# Editing a minibinder against Vibrio ribonuclease H

The target is ribonuclease H from Vibrio, an enzyme that cuts the RNA strand of RNA–DNA hybrids.

Target sequence: MNTQLQTTHLLHNAQHPLSIYCDGSAPDNQHGCLQGGVGIAVYDALGQCVYEYSSSVRRTGGVTSQRAELLALIIALLVAGEGDNVFSDSQYCVRGFNEWLDSWKRNAWRNSSKKPVANQDLWMLIDELKAIRPRVSVEHVAGHSGIKGNEHSDRLATQAAVDSKQTLS

The site spans helices and neighboring strands. It offers nonpolar side chains such as I74, I75, L78, L122 and L125, the aromatic Y51 and Y53, and charged residues including R59, D121 and E128. The binder is an 84-residue miniprotein that meets it mainly with two helices.

Starting binder: DDDDDDRWRIRRRFTLRDDDDDDDRELIFDVTIPKPKGDPRIPIRELVRRLLEMFKRYGLDKDEAIQILEQFLDFLEELEEEQR

This is the structural model for those sequences.
């Protein structure tokens, strides 16, 4: 079910950049396989939420917090229009996007130990999305610091990581 | 002359759910990619490029693209496990 907002048409052509908060959740679970979650919250320049998205993340090999954060970033980049600003509290996502991607590409996707870069599949997808919309920024926001958009995306991700049956209606 | 050994032949069915109680739409991801000489690894970058071309070809909106993306990532994980 859609939220109150049908947003697919507006994110490309916003007169003012949108602020897009993304968060991933991968809570440790002692009861067996658990789903992680992703949450996206989009705000206009007036501070109004104009779009939200959440989904559970399921993976046979398990979901790490880094991988959940990357998936959230990927979804934010899919939603973003040119010039939008994406915010993540994951230094891994922010530094990878801004500092490490170019080096990884030059080094044939090997880290400094000459091993394949972790989460290489997700990073290659991020690189292609970045090339499509090169003016989208990805910036760090401090977690748990009272920033409304970050708390909003965190709630969405955490709730989605809880059993998917709670997303009905 | 190992024709199968010089190509990646990758086929996966993805399901696109519609909330309107219509039947689910199925999309076929079906690609054949030449293997790089001397590199047995899965060509993740080319698969990603083909996925993005599929989004454009089918005219997927962002919610639809997210659904397919999640299934594609599960598929990549399966391929990597099979290679090990």
């Amino acid at each position: 079910m859609n939220t109150q907002l049908q947003t697919t048409h507006l994110l490309h052509n916003a007169q003012h950049p949108l602020s897009i908060y993304c968060d991933g959740s991968a809570p440790d679970n002692q009861h067996g396989c658990l789903q992680g979650g992703v949450g996206i919250a989009v705000y206009d320049a007036l501070g109004q939420c104009v779009y939200e998205y959440s989904s559970s993340v399921r993976r046979t090999g398990g979901v790490t917090s880094q991988r959940a954060e990357l998936l959230a970033l990927i979804i934010a980049l899919l939603v973003a229009g040119e010039g939008d600003n994406v915010f993540s509290d994951s230094q891994y996502c922010v530094r990878g996007f801004n500092e490490w991607l170019d080096s990884w590409k030059r080094n044939a996707w090997r880290n400094s130990s000459k091993k394949p870069v972790a989460n290489q599949d997700l990073w290659m997808l991020i690189d292609e999305l970045k090339a499509i919309r090169p003016r989208v920024s990805v910036e760090h926001v401090a977690g748990h610091s009272g920033i409304k958009g970050n708390e909003h995306s965190d709630r969405l991700a955490t709730q989605a990581a809880v059993d998917s049956k709670q997303t009905l209606s | 002359d190992d024709d199968d050994d010089d190509r990646w032949r990758i086929r996966r069915r993805f399901t696109l759910r519609d909330d309107d109680d219509d039947d689910d739409r199925e999309l076929i991801f079906d690609v054949t990619i030449p293997k790089p000489k001397g590199d047995p690894r899965i060509p993740i970058r080319e698969l990603v490029r083909r996925l993005l071309e599929m989004f454009k070809r089918y005219g997927l909106d962002k919610d639809e693209a997210i659904q397919i993306l999640e299934q594609f990532l599960d598929f990549l994980e399966e391929l990597e496990e099979e290679q090990r």

Every structure and every change in binding described here is a computer prediction, with no laboratory measurement behind it. Edits are always to the binder, and each variant is compared with the baseline, the best design up to that point.

## L69N

L69, in the binder's second helix, rests against target I74. What happens when it becomes asparagine?

Predicted affinity is lower, and the edit is dropped. The variant has no reliable docked position, so its contacts are unknown. A polar amide is probably a poor partner for the hydrocarbon side chain of isoleucine.

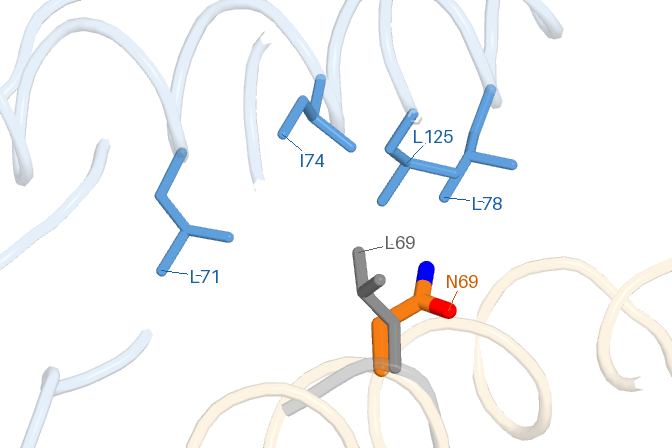
L69N laid onto the baseline pose near target L71, I74, L78 and L125, with the old side chain gray, the new one orange and target residues blue. Throughout, dashed lines are the polar contacts of just the one model drawn; some don't hold up in repeat predictions, and the text doesn't count them.

## L52Y, K62Y, D74F and L76Y

In the first helix, L52 lies against target E128 and I132. In the second, K62 hydrogen-bonds to the backbone of target L78 and V79, touches V79 and sits near R133. Binder D74 has no regular partner, and L76 grazes target D121. How do four aromatic replacements fare?

The modelled interaction gets much weaker, and none is kept. No dependable pose emerges. Bulky rings may crowd the interface, and tyrosine may not reproduce lysine's backbone bonds, but no single edit can be blamed.

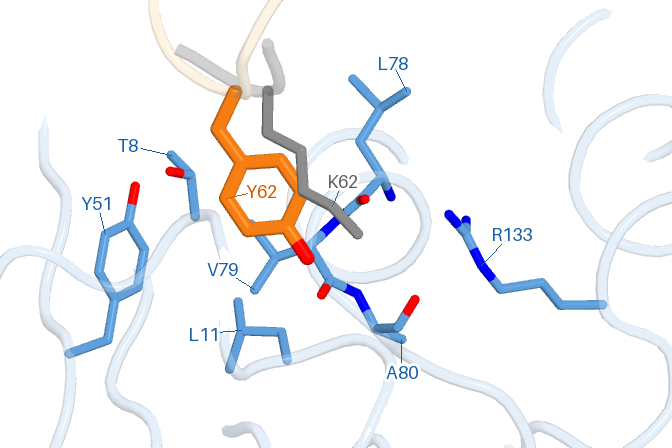
K62Y laid onto the baseline pose, with target residues including L78, V79 and R133.

## D61S

D61, in the loop before the second helix, only brushes target T8. Does serine make a difference?

Predicted affinity is about the same, so the baseline stands. S61 finds no consistent partner, and the binder shifts somewhat on the target. The brush with T8 apparently contributes little.

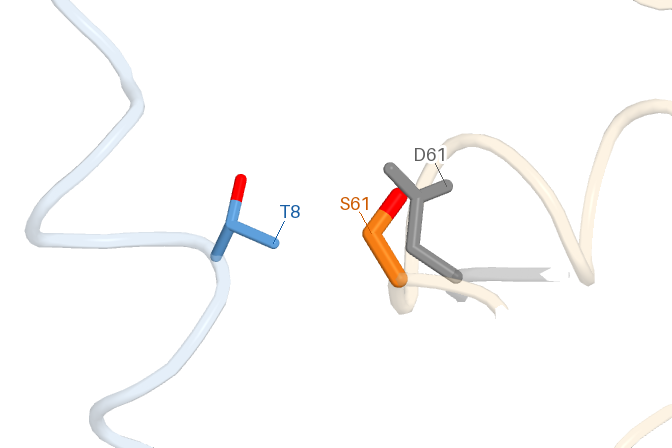
D61S beside target T8.

## R45Q, V48L, D61N and L76F

In the first helix, R45 forms salt bridges with target D127 and E128, leans on M124 and lies near K105, while V48 sits against target L125 and E128. Binder D61 and L76 make only their glancing contacts. What follows from changing all four?

The set is predicted to diminish binding sharply and is discarded. The binder's placement becomes uncertain. Glutamine cannot form salt bridges, and leucine may be too large for valine's space, though neither explanation is tested alone.

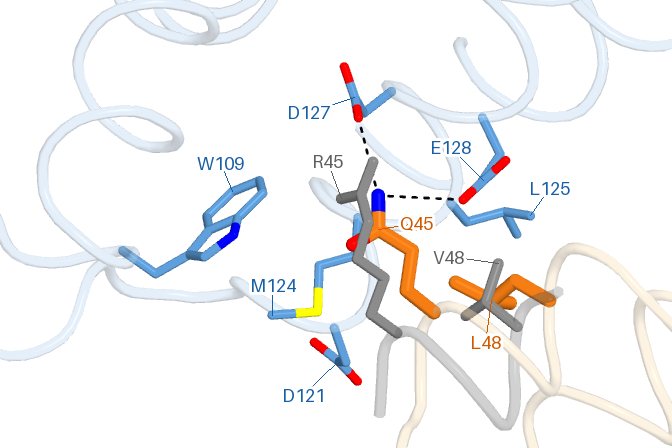
R45Q and V48L with target residues including M124, L125, D127 and E128.

## R41A

R41, in the loop before the first helix, lies close to target R110, another positive side chain. What does trimming it to alanine do?

Predicted affinity is much higher, and this variant becomes the baseline. A41 makes no lasting contact with the target, so the gain probably comes from removing repulsion between the arginines. An edit need not add a contact to be useful.

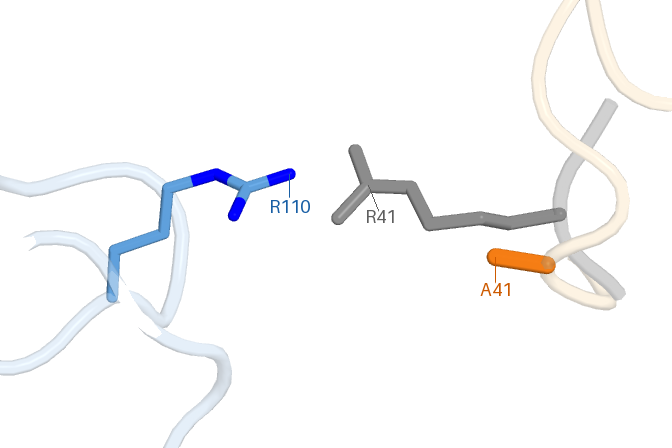
R41A beside target R110.

## E70V

E70, in the second helix, hydrogen-bonds to target Y53 in the current baseline, having paired with S55 at the start. How does valine compare?

The edit is expected to hurt and is left behind. V70 only skims Y53, and binder L52 loses its contact with target E128. Valine seems to give up the hydrogen bond without reaching far enough to pack in its place.

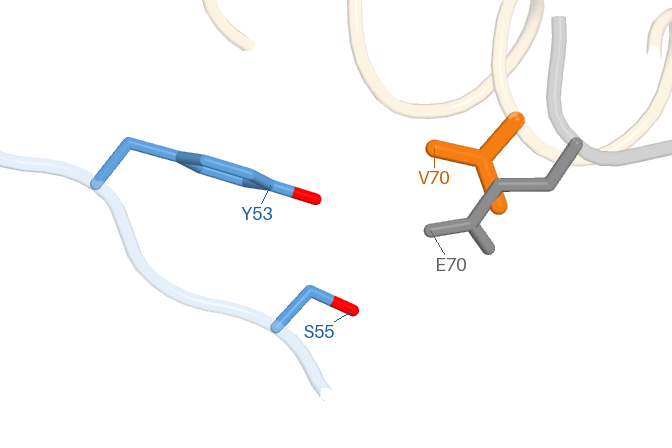
E70V with target Y53 and S55.

## I66A

I66, in the second helix, nestles against target Y53 and I75. What is the effect of alanine here?

The modelled interaction gets weaker, so isoleucine stays. A66 has no stable contact, and the binder adopts a different pose. The larger side chain likely helps seat the helix on this nonpolar patch.

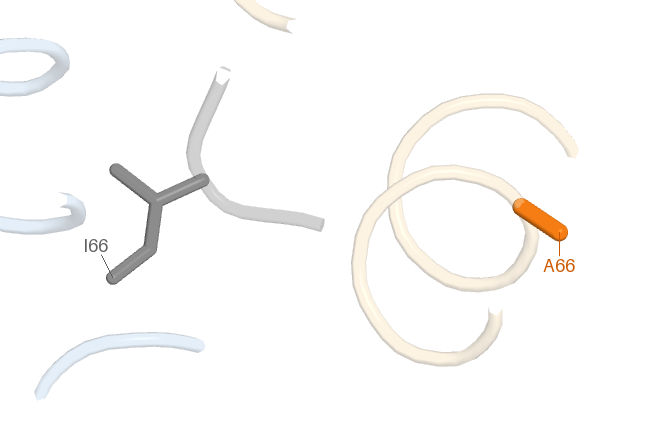
I66A, with the baseline binder laid onto the variant's pose.

## E70F

Binder E70 still holds its hydrogen bond to target Y53. What if phenylalanine takes its place?

This edit is predicted to boost binding and joins R41A in the baseline. F70 packs against target V57 and I75. Both valine and phenylalanine remove the charge and the hydrogen bond, so the difference is probably reach: the ring extends to nonpolar surface that valine misses.

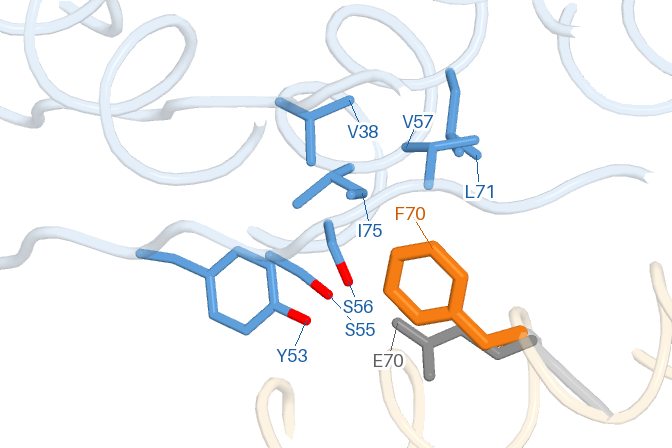
E70F among target residues including Y53, S55, V57, L71 and I75.

## E80A

E80, late in the second helix, starts out near target D121 but has no steady partner in the current baseline. Does alanine change anything?

Predicted affinity holds about level, and the edit is not adopted. A80 also stays clear of the target, which suggests there is little contact or repulsion here to remove.

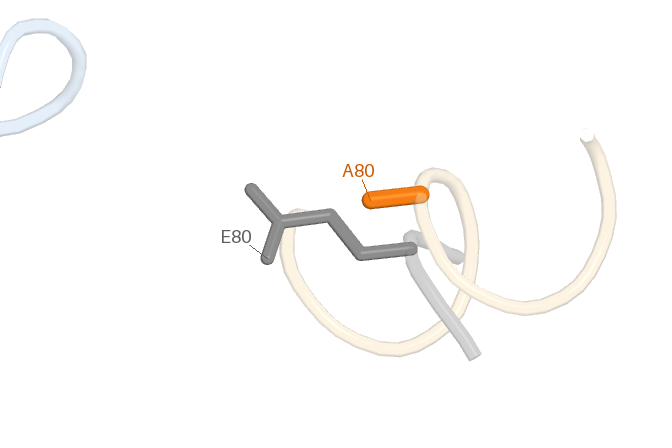
Close-up of E80A on the binder.

## I68A

I68 belongs to the second helix and makes no regular target contact. What comes of shortening it to alanine?

The modelled interaction is essentially unchanged, and the baseline keeps I68. A68 has no partner either. Elsewhere, binder D39 gains a salt bridge with target R110 and binder K62 touches target L11, but these additions bring no clear predicted benefit.

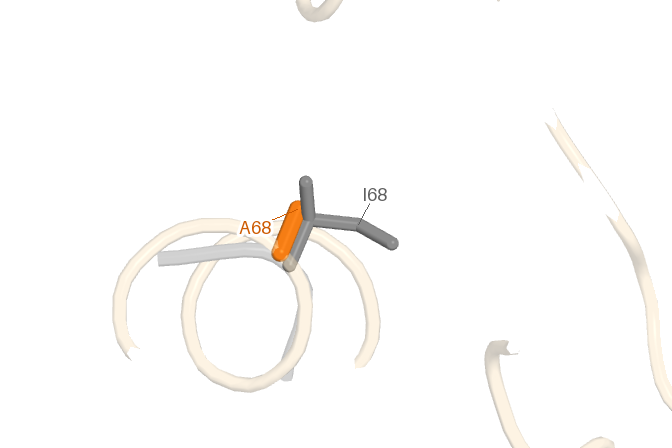
Close-up of I68A on the binder.

## K56D

K56, in the first helix, has no consistent contact with the target. How does reversing its charge play out?

The reversal is expected neither to help nor to hurt, and it is not retained. D56 just grazes target Q4 and Q6, near the N-terminus. Charge here seems unimportant, perhaps because neither residue has a firm partner.

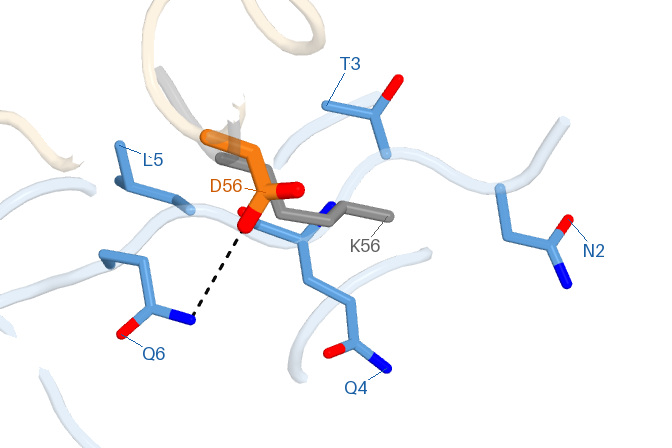
K56D near the target's N-terminal residues, including Q4 and Q6.

## R49H, F55Y, I66M and L69A

In the first helix, R49 forms a salt bridge with target E128, and F55 lies on target L78. In the second, I66 contacts target Y53 and I75, and L69 contacts target I74. What do these four edits do together?

Predicted affinity is far lower, and all are rejected. The pose shifts. H49 touches and hydrogen-bonds to target E128, while Y55 barely reaches L78 and V79. M66 meets target I40, Y51, Y53 and V79, and A69 meets L78.

Binder L73 trades target L122 for I75, and binder E80 gains a salt bridge with target R59. Meanwhile, binder I44 and V48 lose contact with target M124 and E128, respectively. The new contacts apparently fail to make up for the original fit, though the edits' separate effects are unknown.

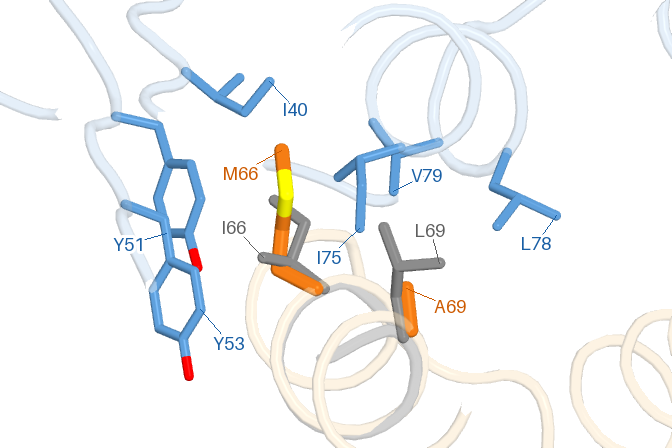
I66M and L69A, with the baseline binder laid onto the variant's pose, near target I40, Y51, Y53, I75, L78 and V79.

## G59A

Binder G59 sits in the loop between the helices, with no lasting target contact. Does adding a methyl group matter?

Predicted binding hardly moves, so glycine remains. A59 gains no regular partner, and the loop appears to tolerate either small residue.

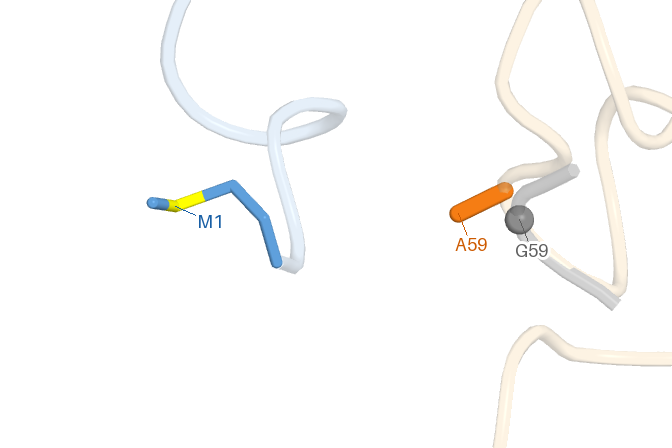
G59A near target M1.

## E77D

E77, in the second helix, hydrogen-bonds to the backbone of target T60 in the current baseline. What happens when it is shortened by one carbon to aspartate?

The modelled interaction gets stronger, and E77D is carried forward. D77 forms a salt bridge with target R59, although it also lies near the negative D121. Glutamate makes that bridge in the starting design, so the shorter side chain may simply position the charge better in the present pose.

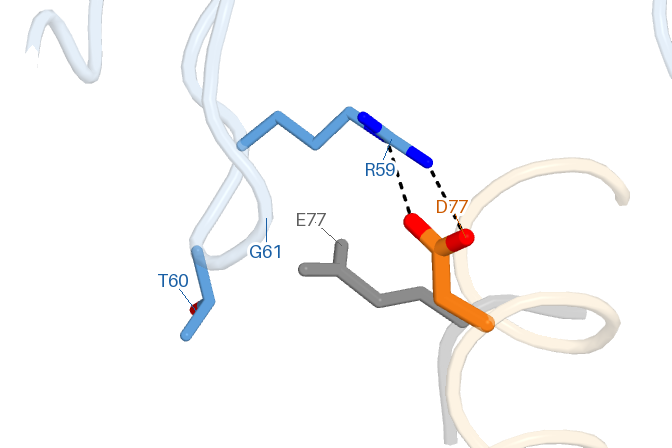
E77D with target R59, T60 and G61.

## D19E

D19 lies in a binder loop and has no steady contact with the target. How does the longer glutamate fare?

Predicted affinity stays much as it is, and the baseline is unchanged. E19 likewise has no partner, as might be expected for so conservative a swap. Binder L52 loses contact with target I132, at no evident cost.

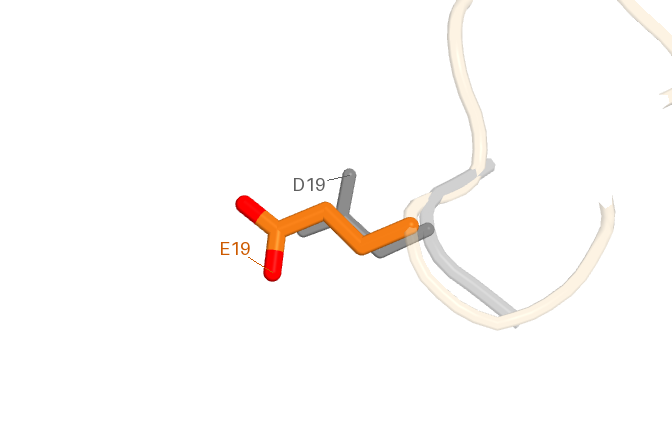
Close-up of D19E on the binder.

## P36D, D63H, A65Q and E80K

In the second helix, D63 hydrogen-bonds to target Y51. Binder A65 and E80, in the same helix, and P36, in a loop, have no regular partners. What is the combined effect of replacing them?

The combination is expected to help, and all four edits are kept. H63 packs against target Y51, Q65 brushes target L78, and D36 remains without a partner. K80 forms a salt bridge with target D121, though it also approaches the positive R59. Binder F55 loses its contact with target L78. The histidine packing and the new charge pair are plausible contributors, but neither is isolated.

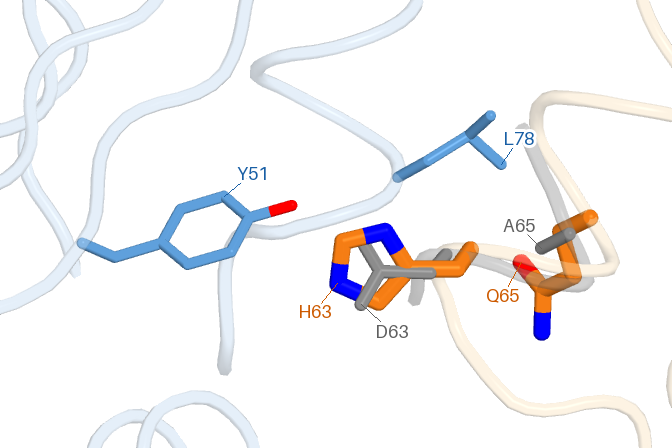
D63H and A65Q with target Y51 and L78.

## The resulting design

The best design carries P36D, R41A, D63H, A65Q, E70F, E77D and E80K. Its predicted affinity is much higher than the starting binder's, and its interface is modelled with confidence.

Final binder: DDDDDDRWRIRRRFTLRDDDDDDDRELIFDVTIPKDKGDPAIPIRELVRRLLEMFKRYGLDKHEQIQILFQFLDFLDELKEEQR

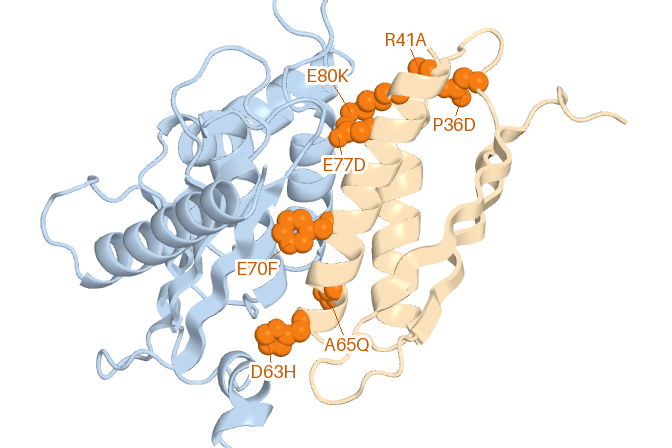
The whole final complex, with the target pale blue, the binder pale orange and side chains that differ from the start as orange spheres.

## What this target wants from a binder

The predictions favor substantial nonpolar side chains along the second helix: I66 against target Y53 and I75, L69 against I74, F70 against S55, L71 and I75, and L73 against L122. Single edits support the choices at 66, 69 and 70. On the first helix, binder I44, V48 and L52 cover the target surface around M124, L125 and L129, though none is tested alone.

Around this core, the models favor complementary charges. Binder R45 pairs with target D127 and E128, R49 with E128, D77 with R59, and K80 with D121. Binder K62 bonds to the backbone of target L78, and H63 rests on target Y51. Of these, only aspartate at 77 has support from a single edit. Position 41 is predicted to do much better with small, neutral alanine than with arginine.

The predictions argue against a positive charge beside target R110, a small side chain at binder position 66 or 70, and a polar one at 69. They also disfavor the combinations that replace several established contacts at once. The single edits tried at binder positions 19, 56, 59, 61 and 68, which have little or no target contact, leave predicted binding about where it is.